The target is a cupin domain-containing protein from the Terrabacteria group: MDAWELAQLEAARAAAGRLYHEFLSVPDLSAGLYVLEAGATDPQTPHTEDELYVVVSGRARVTVVDQERPVEAGSLVFVAAGVPHRFHEVEERLVLIVVFGPAEYARRGR

The starting design is a 90-residue minibinder: GPPLSPEQRERLREQLHKALRELKRDMMDAIAQRPEAEMEAAQKVAGEALEEIDEALEERIEESADVEAVEQSIARAKEGFQAFLRKLAQ

Predicted structure:
């Protein structure tokens, strides 16, 4: 059994000095903790994988192509592979769990 | 020499994909240090460079007969891109 606690994931991410901390990677999915500080601009680059975002805490907006909505704790956002998106107007420190299907980069070279 | 076995190629791809995930995280962190006005340009330049590395090394894995040579190529590409990112973050 592989299990994690959010506090431990946040500590590992912060100690590494990274925005994104991957905690799970298997052939068919990967997952990580993504944190954007209040006022931050989302620096992520396009992904070729399906993505599910789970908002653990914070308050922001997300734009997916031409659709925009608020997000807060409990929001779930699915973004299909290749679809442009970004988080913005981060009013409160945004803490996200991100799941990729399949694992990030697993499709490259096939 | 003989071409790499399917198993050898799959192991090399796994190593490459791990390296690319690390580099993508390094890239996000470096871009985050740029002023907001520069982020879009930085995302494009760094993203395109990483994509070129991916394509080139995938091709090396397909065409090579030497596991060690490909592993060295992955390591050198990783070091080179990380050096580029350090300049980008400054």
């Amino acid at each position: 059994m592989d299990a994690w606690e959010l506090a431990q994931l946040e500590a590992a991410r912060a100690a590494a000095g990274r925005l994104y901390h991957e905690f799970l990677s298997v052939p068919d999915l990967s997952a990580g903790l993504y944190v954007l500080e209040a006022g931050a601009t989302d620096p992520q680059t396009p992904h070729t994988e399906d993505e599910l975002y789970v908002v653990v805490s914070g308050r922001a907006r997300v734009t997916v192509v031409d659709q925009e909505r608020p997000v807060e704790a409990g929001s779930l956002v699915f973004v299909a592979a290749g679809v442009p998106h970004r988080f913005h107007e981060v009013e409160e420190r945004l803490v996200l769990i991100v799941v990729f299907g399949p694992a990030e980069y697993a499709r490259r070279g096939r | 020499g003989p071409p790499l076995s399917p198993e050898q190629r799959e192991r090399l791809r796994e190593q490459l994909h791990k390296a690319l995930r690390e580099l993508k995280r390094d890239m996000m962190d470096a871009i985050a240090q740029r002023p907001e006005a520069e982020m879009e340009a930085a995302q494009k330049v760094a993203g395109e460079a990483l994509e070129e590395i991916d394509e080139a090394l995938e091709e090396r894995i397909e065409e090579s007969a030497d596991v060690e040579a490909v592993e060295q190529s992955i390591a050198r590409a990783k070091e080179g891109f990380q050096a580029f990112l350090r300049k980008l973050a400054q």

All structures and binding effects described here are computed predictions, not measurements.

The site combines strand residues Y20, E22 and Y34 of the target with its R18 loop, its T41 to H47 loop and the stretch around E104 and Y105. The binder's first helix supplies most of the contacts, with M28 against target Y20, Y34 and Q44. The second helix reaches target T41, P43 to T45, and R108.

## Mutant 1: R13->I, E22->D

On the first helix, binder R13 grazes target G109, and binder E22 hydrogen-bonds through its backbone to target R18. Of the two, the starting design and this mutant, the better predicted binder is the starting design, which remains the current lead. The mutant has no reliable pose, so contacts cannot explain the loss.

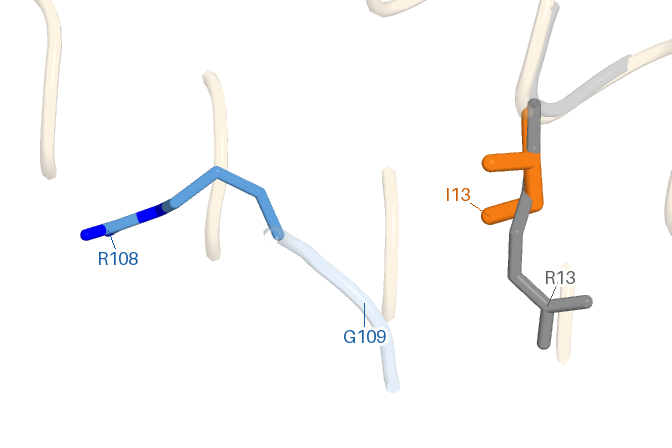
R13->I overlaid on the earlier pose near target R108 and G109, with the old side chain gray, the new one orange and target residues blue. Only one of the repeated predictions is pictured each time, with dashes for its possible hydrogen bonds; a bond that most other predictions lack is treated as absent in the text.

## Mutant 2: R21->N, E36->M

Binder R21 forms a salt bridge with target E22 and lies against E104 and Y105, while E36, on the second helix, touches target T41. It would seem that the pair leaves predicted affinity lower. No dependable placement emerges. Losing the salt bridge may matter, but either change could be responsible.

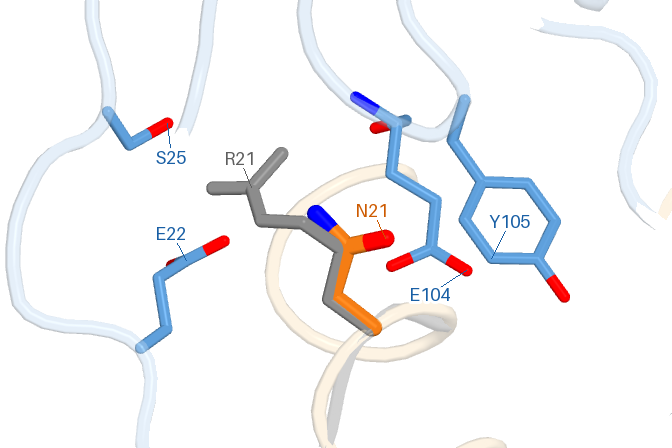
R21->N overlaid on the earlier pose, with target E22, S25, E104 and Y105.

## Mutant 3: R25->T

Binder R25, on the first helix, rests on target Y20 and pairs with target E104. According to the structural model, R25->T decreases binding. The resulting pose is uncertain, but threonine is probably too short to cover the ring and reach an acidic partner.

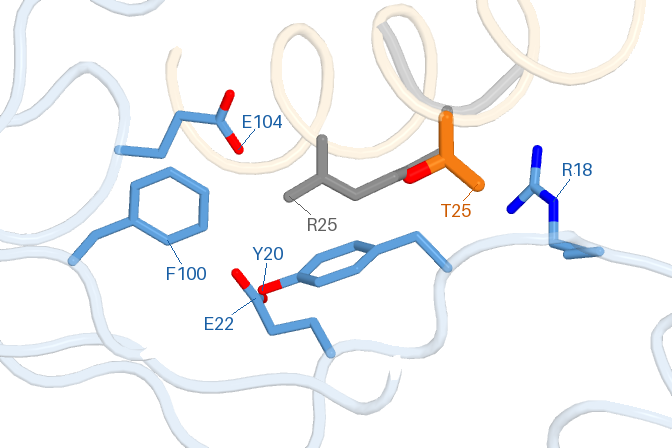
R25->T with target R18, Y20, E22, F100 and E104.

## Mutant 4: E10->M

Binder E10, early in the first helix, has no lasting contact with the target. Next to the current lead, the mutant is predicted to bind about equally well, and it is not kept. Methionine finds no steady partner either, which likely explains the tie, although binder K24 now leans on target H47.

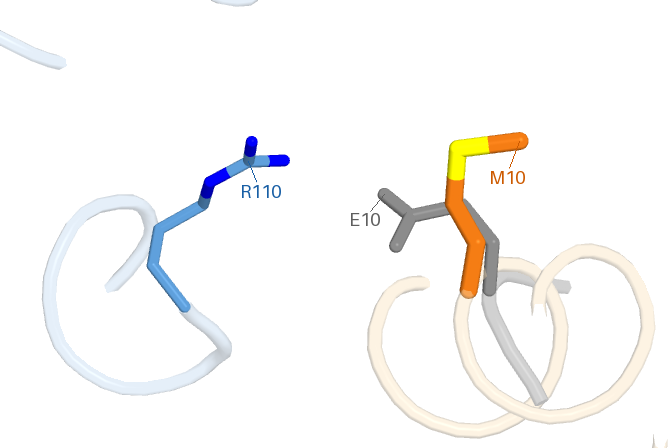
E10->M with target R110.

## Mutant 5: R21->T

This change removes the binder arginine that pairs with target E22 and hydrogen-bonds to the backbone of target E104. Of the two designs, the current lead is the better predicted binder. The mutant cannot be placed with confidence. Threonine's short, branched side chain may suit neither these contacts nor the helix.

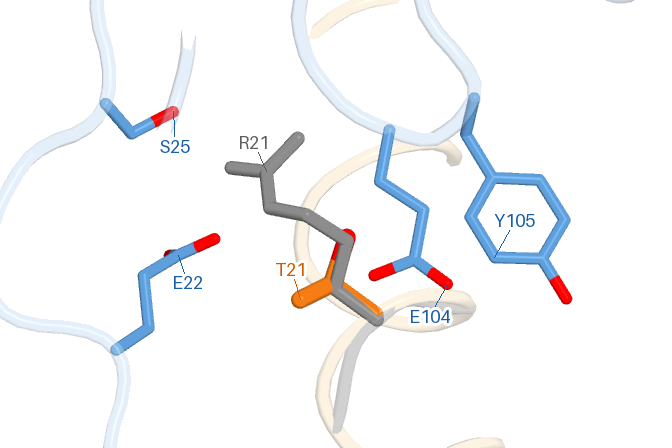
R21->T overlaid on the earlier pose, with target E22, S25, E104 and Y105.

## Mutant 6: E22->L, Q43->V

Binder E22 makes a backbone bond to target R18. Binder Q43, on the second helix, hydrogen-bonds to the target backbone at P43 and Q44 and touches T45. These changes appear to lower predicted affinity. The pose is unresolved. Valine's side chain cannot form hydrogen bonds, a plausible cost, though the leucine may contribute.

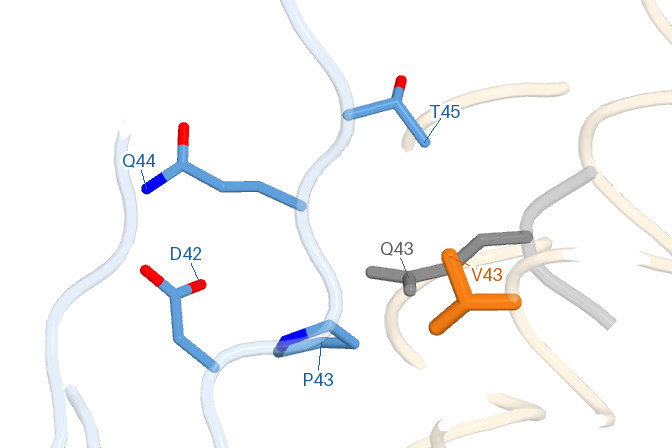
Q43->V with target D42, P43, Q44 and T45.

## Mutant 7: E22->R, Q43->R

The same binder residues, which meet target R18 and P43 to T45, both become arginine. In the model, this decreases binding. Again no clear pose emerges. Arginine can donate hydrogen bonds but may be too long for glutamine's place, and positive charge near target R18 could also be unfavorable.

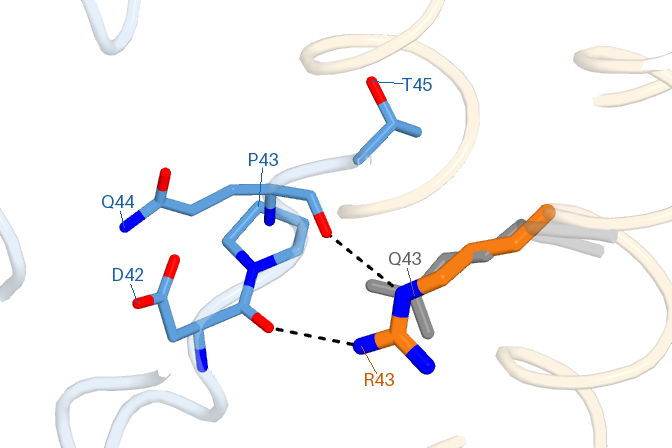
Q43->R with target D42, P43, Q44 and T45.

## Mutant 8: K24->Q, E58->W

Binder K24 hydrogen-bonds to target H47 and the P46 backbone, pairs with E104 and touches Y105. Binder E58, on the second helix, only brushes target R108 and G109. Next to the current lead, the mutant is predicted to bind better, and both changes carry forward.

Binder Q24 keeps the bond to target P46, adds one to T45 and lies against H47, while binder W58 rests on target R107. Elsewhere, binder D54 pairs with target R110, and binder H17 stops packing against target Y105. A neutral amide, both donor and acceptor, may suit the loop, and tryptophan offers arginine a broad face. The two contributions cannot be separated.

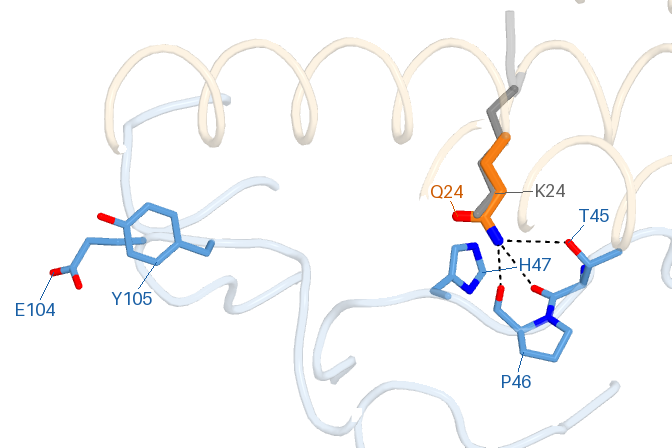
K24->Q with target T45, P46, H47, E104 and Y105.

## Mutant 9: R21->N

In the current lead, binder R21 pairs with target E22 and hydrogen-bonds to target S25. It would seem that R21->N leaves predicted affinity about where it was, so arginine stays. Asparagine bonds to the backbone of target E104 and contacts E104 and Y105, which may compensate. In this background the salt bridge appears dispensable.

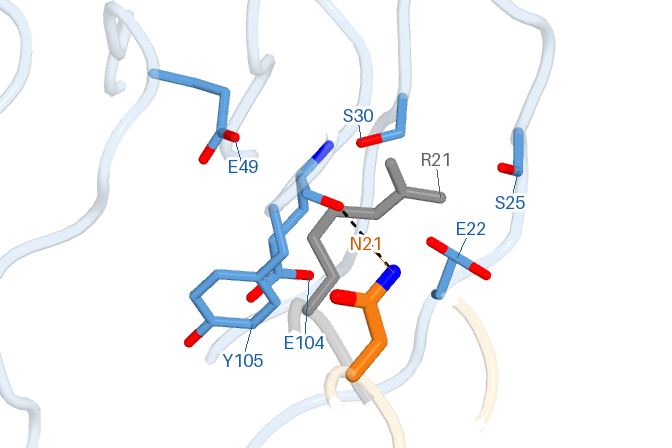
R21->N with target E22, S25, E104 and Y105.

## Mutant 10: R25->K, D54->H

Binder R25 now lies across target Y20 and E22, pairs with the latter and bonds through its backbone to target R18. Binder D54 pairs with target R110. According to the model, the two changes decrease binding.

Lysine retains only the Y20 contact, and histidine touches R110 without a salt bridge. Losing both charge pairs probably outweighs new packing of binder H17 on target Y105 and binder W58 on target G109.

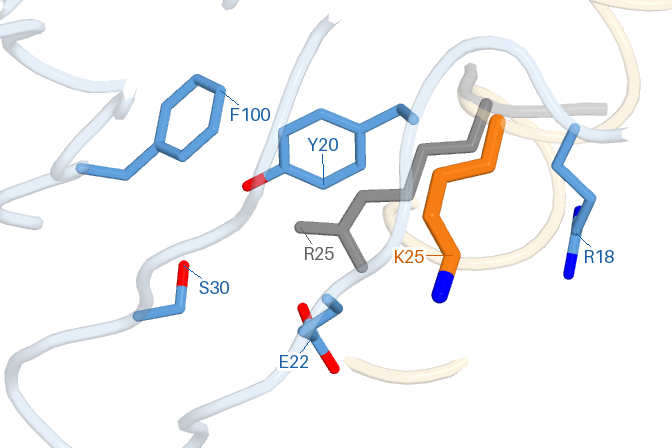
R25->K with target R18, Y20, E22, S30 and F100.

## Mutant 11: E10->D, I31->T

In the current lead, binder E10 touches target Y105, and binder I31 sits against target P43. Beside that design, the mutant is expected to bind worse. It has no trustworthy pose. Threonine offers the proline less nonpolar surface and aspartate is a poorer helix former, so either could contribute.

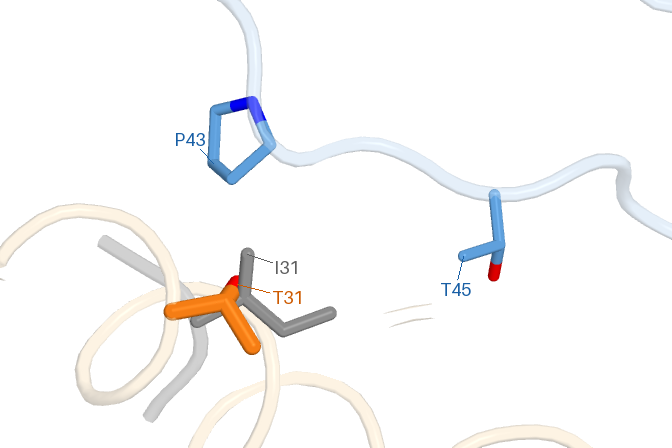
I31->T with target P43 and T45.

## Mutant 12: D26->E

Binder D26 forms a salt bridge with target R18, as does binder D29. Between the current lead and the mutant, the prediction favors the current lead. The mutant's placement is uncertain. Because charge is preserved, the extra methylene may be upsetting the geometry of the pair.

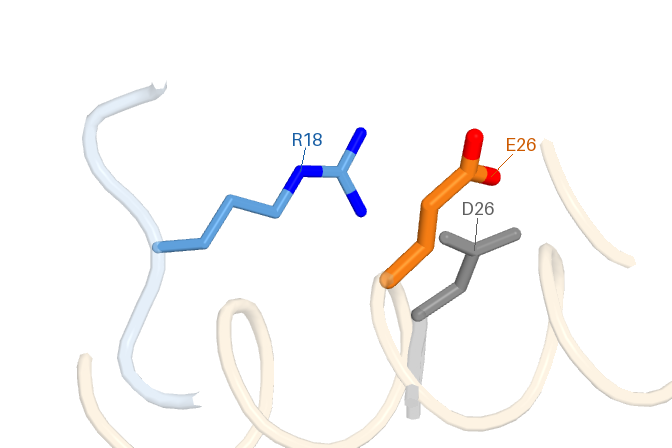
D26->E with target R18.

## Mutant 13: E10->M, R25->Y

Binder E10 contacts target Y105, while binder R25 covers target Y20 and pairs with target E22. These changes appear to leave predicted affinity far higher, and the mutant becomes the current lead.

Binder Y25 packs against target Y20 and E22, replaces the salt bridge with a hydrogen bond and keeps the backbone bond to R18. Binder M10 has no steady partner. Binder H17 and W58 gain contacts with target A103 and R108 respectively, while binder D54 loses its bridge to target R110. Tyrosine, joining an aromatic face to a hydroxyl, is the likelier cause, but E10->M was tested alone only in an earlier background.

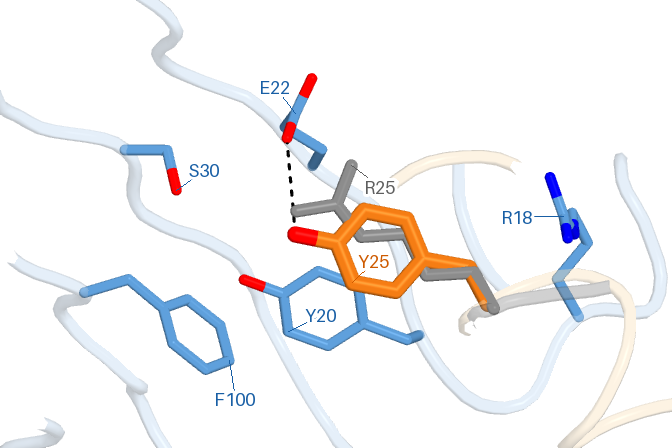
R25->Y with target R18, Y20, E22, S30 and F100.

## Mutant 14: H17->Q, W58->E

Binder H17 hydrogen-bonds to target E49 and lies against E49 and A103, and binder W58 rests on target R108. The model indicates that these changes decrease binding. Glutamine keeps only the A103 contact and glutamate finds no lasting partner, although binder R21 gains a salt bridge to target E49. The loss of either ring could explain the result.

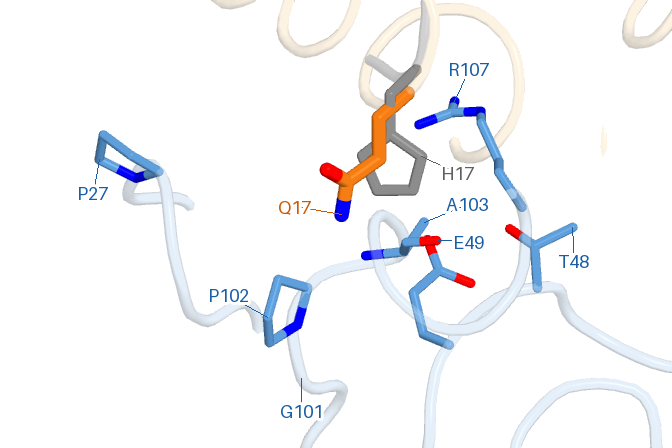
H17->Q with target T48, E49, A103 and R107.

## Mutant 15: E22->Y

Binder E22 has no steady target contact in the current lead. Next to that design, the mutant is predicted to bind better, and it takes over as the current lead. Binder Y22 hydrogen-bonds to and packs against target E22, while binder W58 leaves target R108. The gain probably comes from replacing a like charge near the target's glutamate with a hydrogen-bond donor.

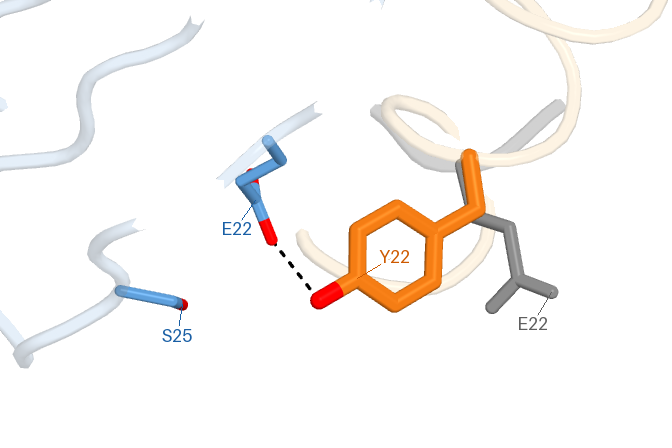
Binder E22->Y with target E22 and S25.

## Mutant 16: H17->V, Q43->H

Binder H17 engages target E49 and A103, and binder Q43 bonds to the target backbone at P43 and Q44. Of the two designs, the current lead is by far the better predicted binder.

Valine merely grazes target R107. Binder H43 keeps the P43 bond and contact with target T45 but loses the Q44 bond, and binder Q24 loses its hydrogen bonds to target T45 and P46. Weakening two parts of the site together may explain the size of the drop.

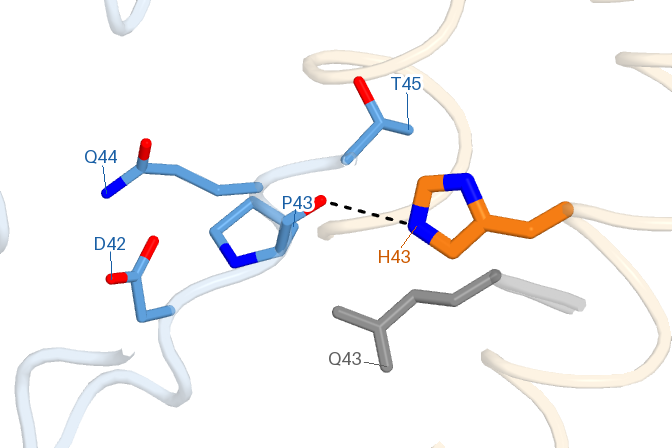
Q43->H with target D42, P43, Q44 and T45.

## Mutant 17: Q24->F

Binder Q24 hydrogen-bonds to the side chain of target T45 and the backbone of T45 and P46, and touches H47. It would seem that Q24->F leaves predicted affinity far lower. Phenylalanine contacts target Q44, T45 and H47 without hydrogen bonds, and binder E36 loses target T41. Nonpolar bulk apparently cannot replace polar bonds to this loop.

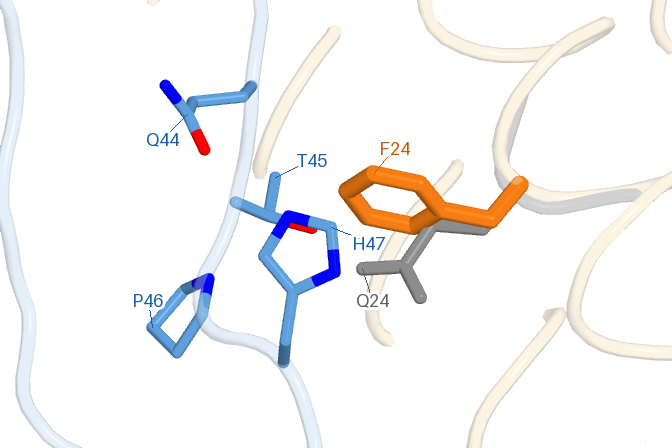
Q24->F with target Q44, T45, P46 and H47.

## Mutant 18: Y25->N

Binder Y25 spans target Y20 and E22 and hydrogen-bonds to the latter. According to the structural model, Y25->N decreases binding, so tyrosine stays.

Asparagine touches only Y20. Binder Y22 also loses target E22, and binder R21 its bond to target S25, while binder R13, E14 and H17 settle against target Y105. This suggests that the large ring helps position the whole helix.

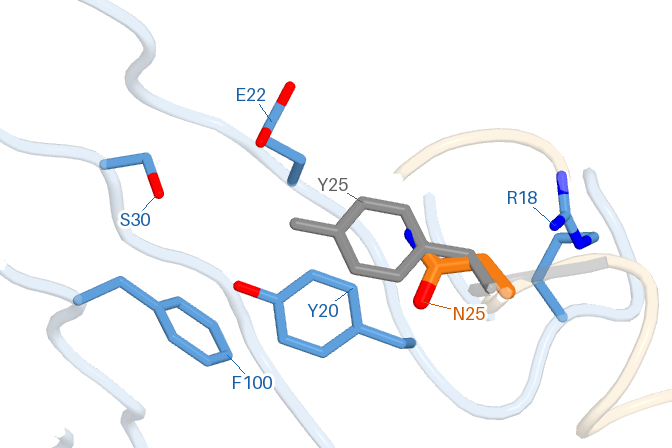
Y25->N with target R18, Y20, E22, S30 and F100.

## The resulting design and the target's preferences

The best design is mutant 15, predicted to bind far better than the start. It carries E10->M, E22->Y, K24->Q, R25->Y and E58->W.

Its sequence is: GPPLSPEQRMRLREQLHKALRYLQYDMMDAIAQRPEAEMEAAQKVAGEALEEIDEALWERIEESADVEAVEQSIARAKEGFQAFLRKLAQ

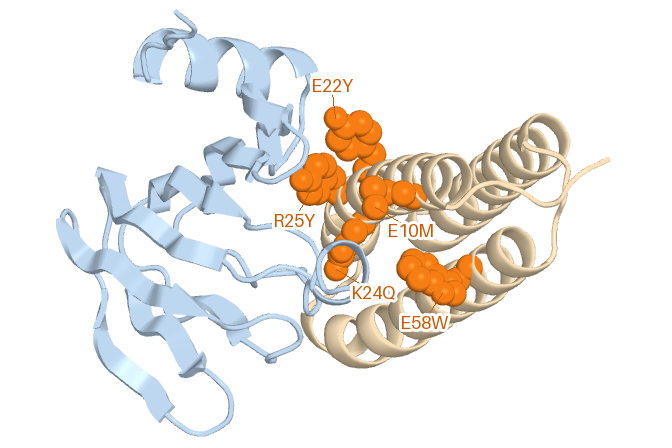
The final complex, with the target pale blue, the binder pale orange and side chains that differ from the start as orange spheres.

The predictions favor an interface centered on the binder's first helix. Tyrosines at 22 and 25 both pack against and hydrogen-bond to target E22, and Y25 also covers target Y20. The target's P43 to H47 loop appears to prefer polar partners, with glutamines at binder 24 and 43 bonding to its backbone. The evidence is direct for 24, whereas 43 changes only in pairs.

Aspartates at binder 26 and 29 hold target R18, and even glutamate is disfavored at 26. Paired changes tentatively support binder H17 against target E49, I31 against target P43, and W58, whose partners vary. Binder M27, M28, A32 and M39 provide nonpolar packing but, like D29, are untested. Position 21 accepts arginine or, in one background, asparagine, and methionine at 10 makes no steady contact.

The predictions argue against short side chains at binder 25, phenylalanine at 24 and threonine at 21. They favor added bulk most clearly where it also brings a hydrogen bond to the target.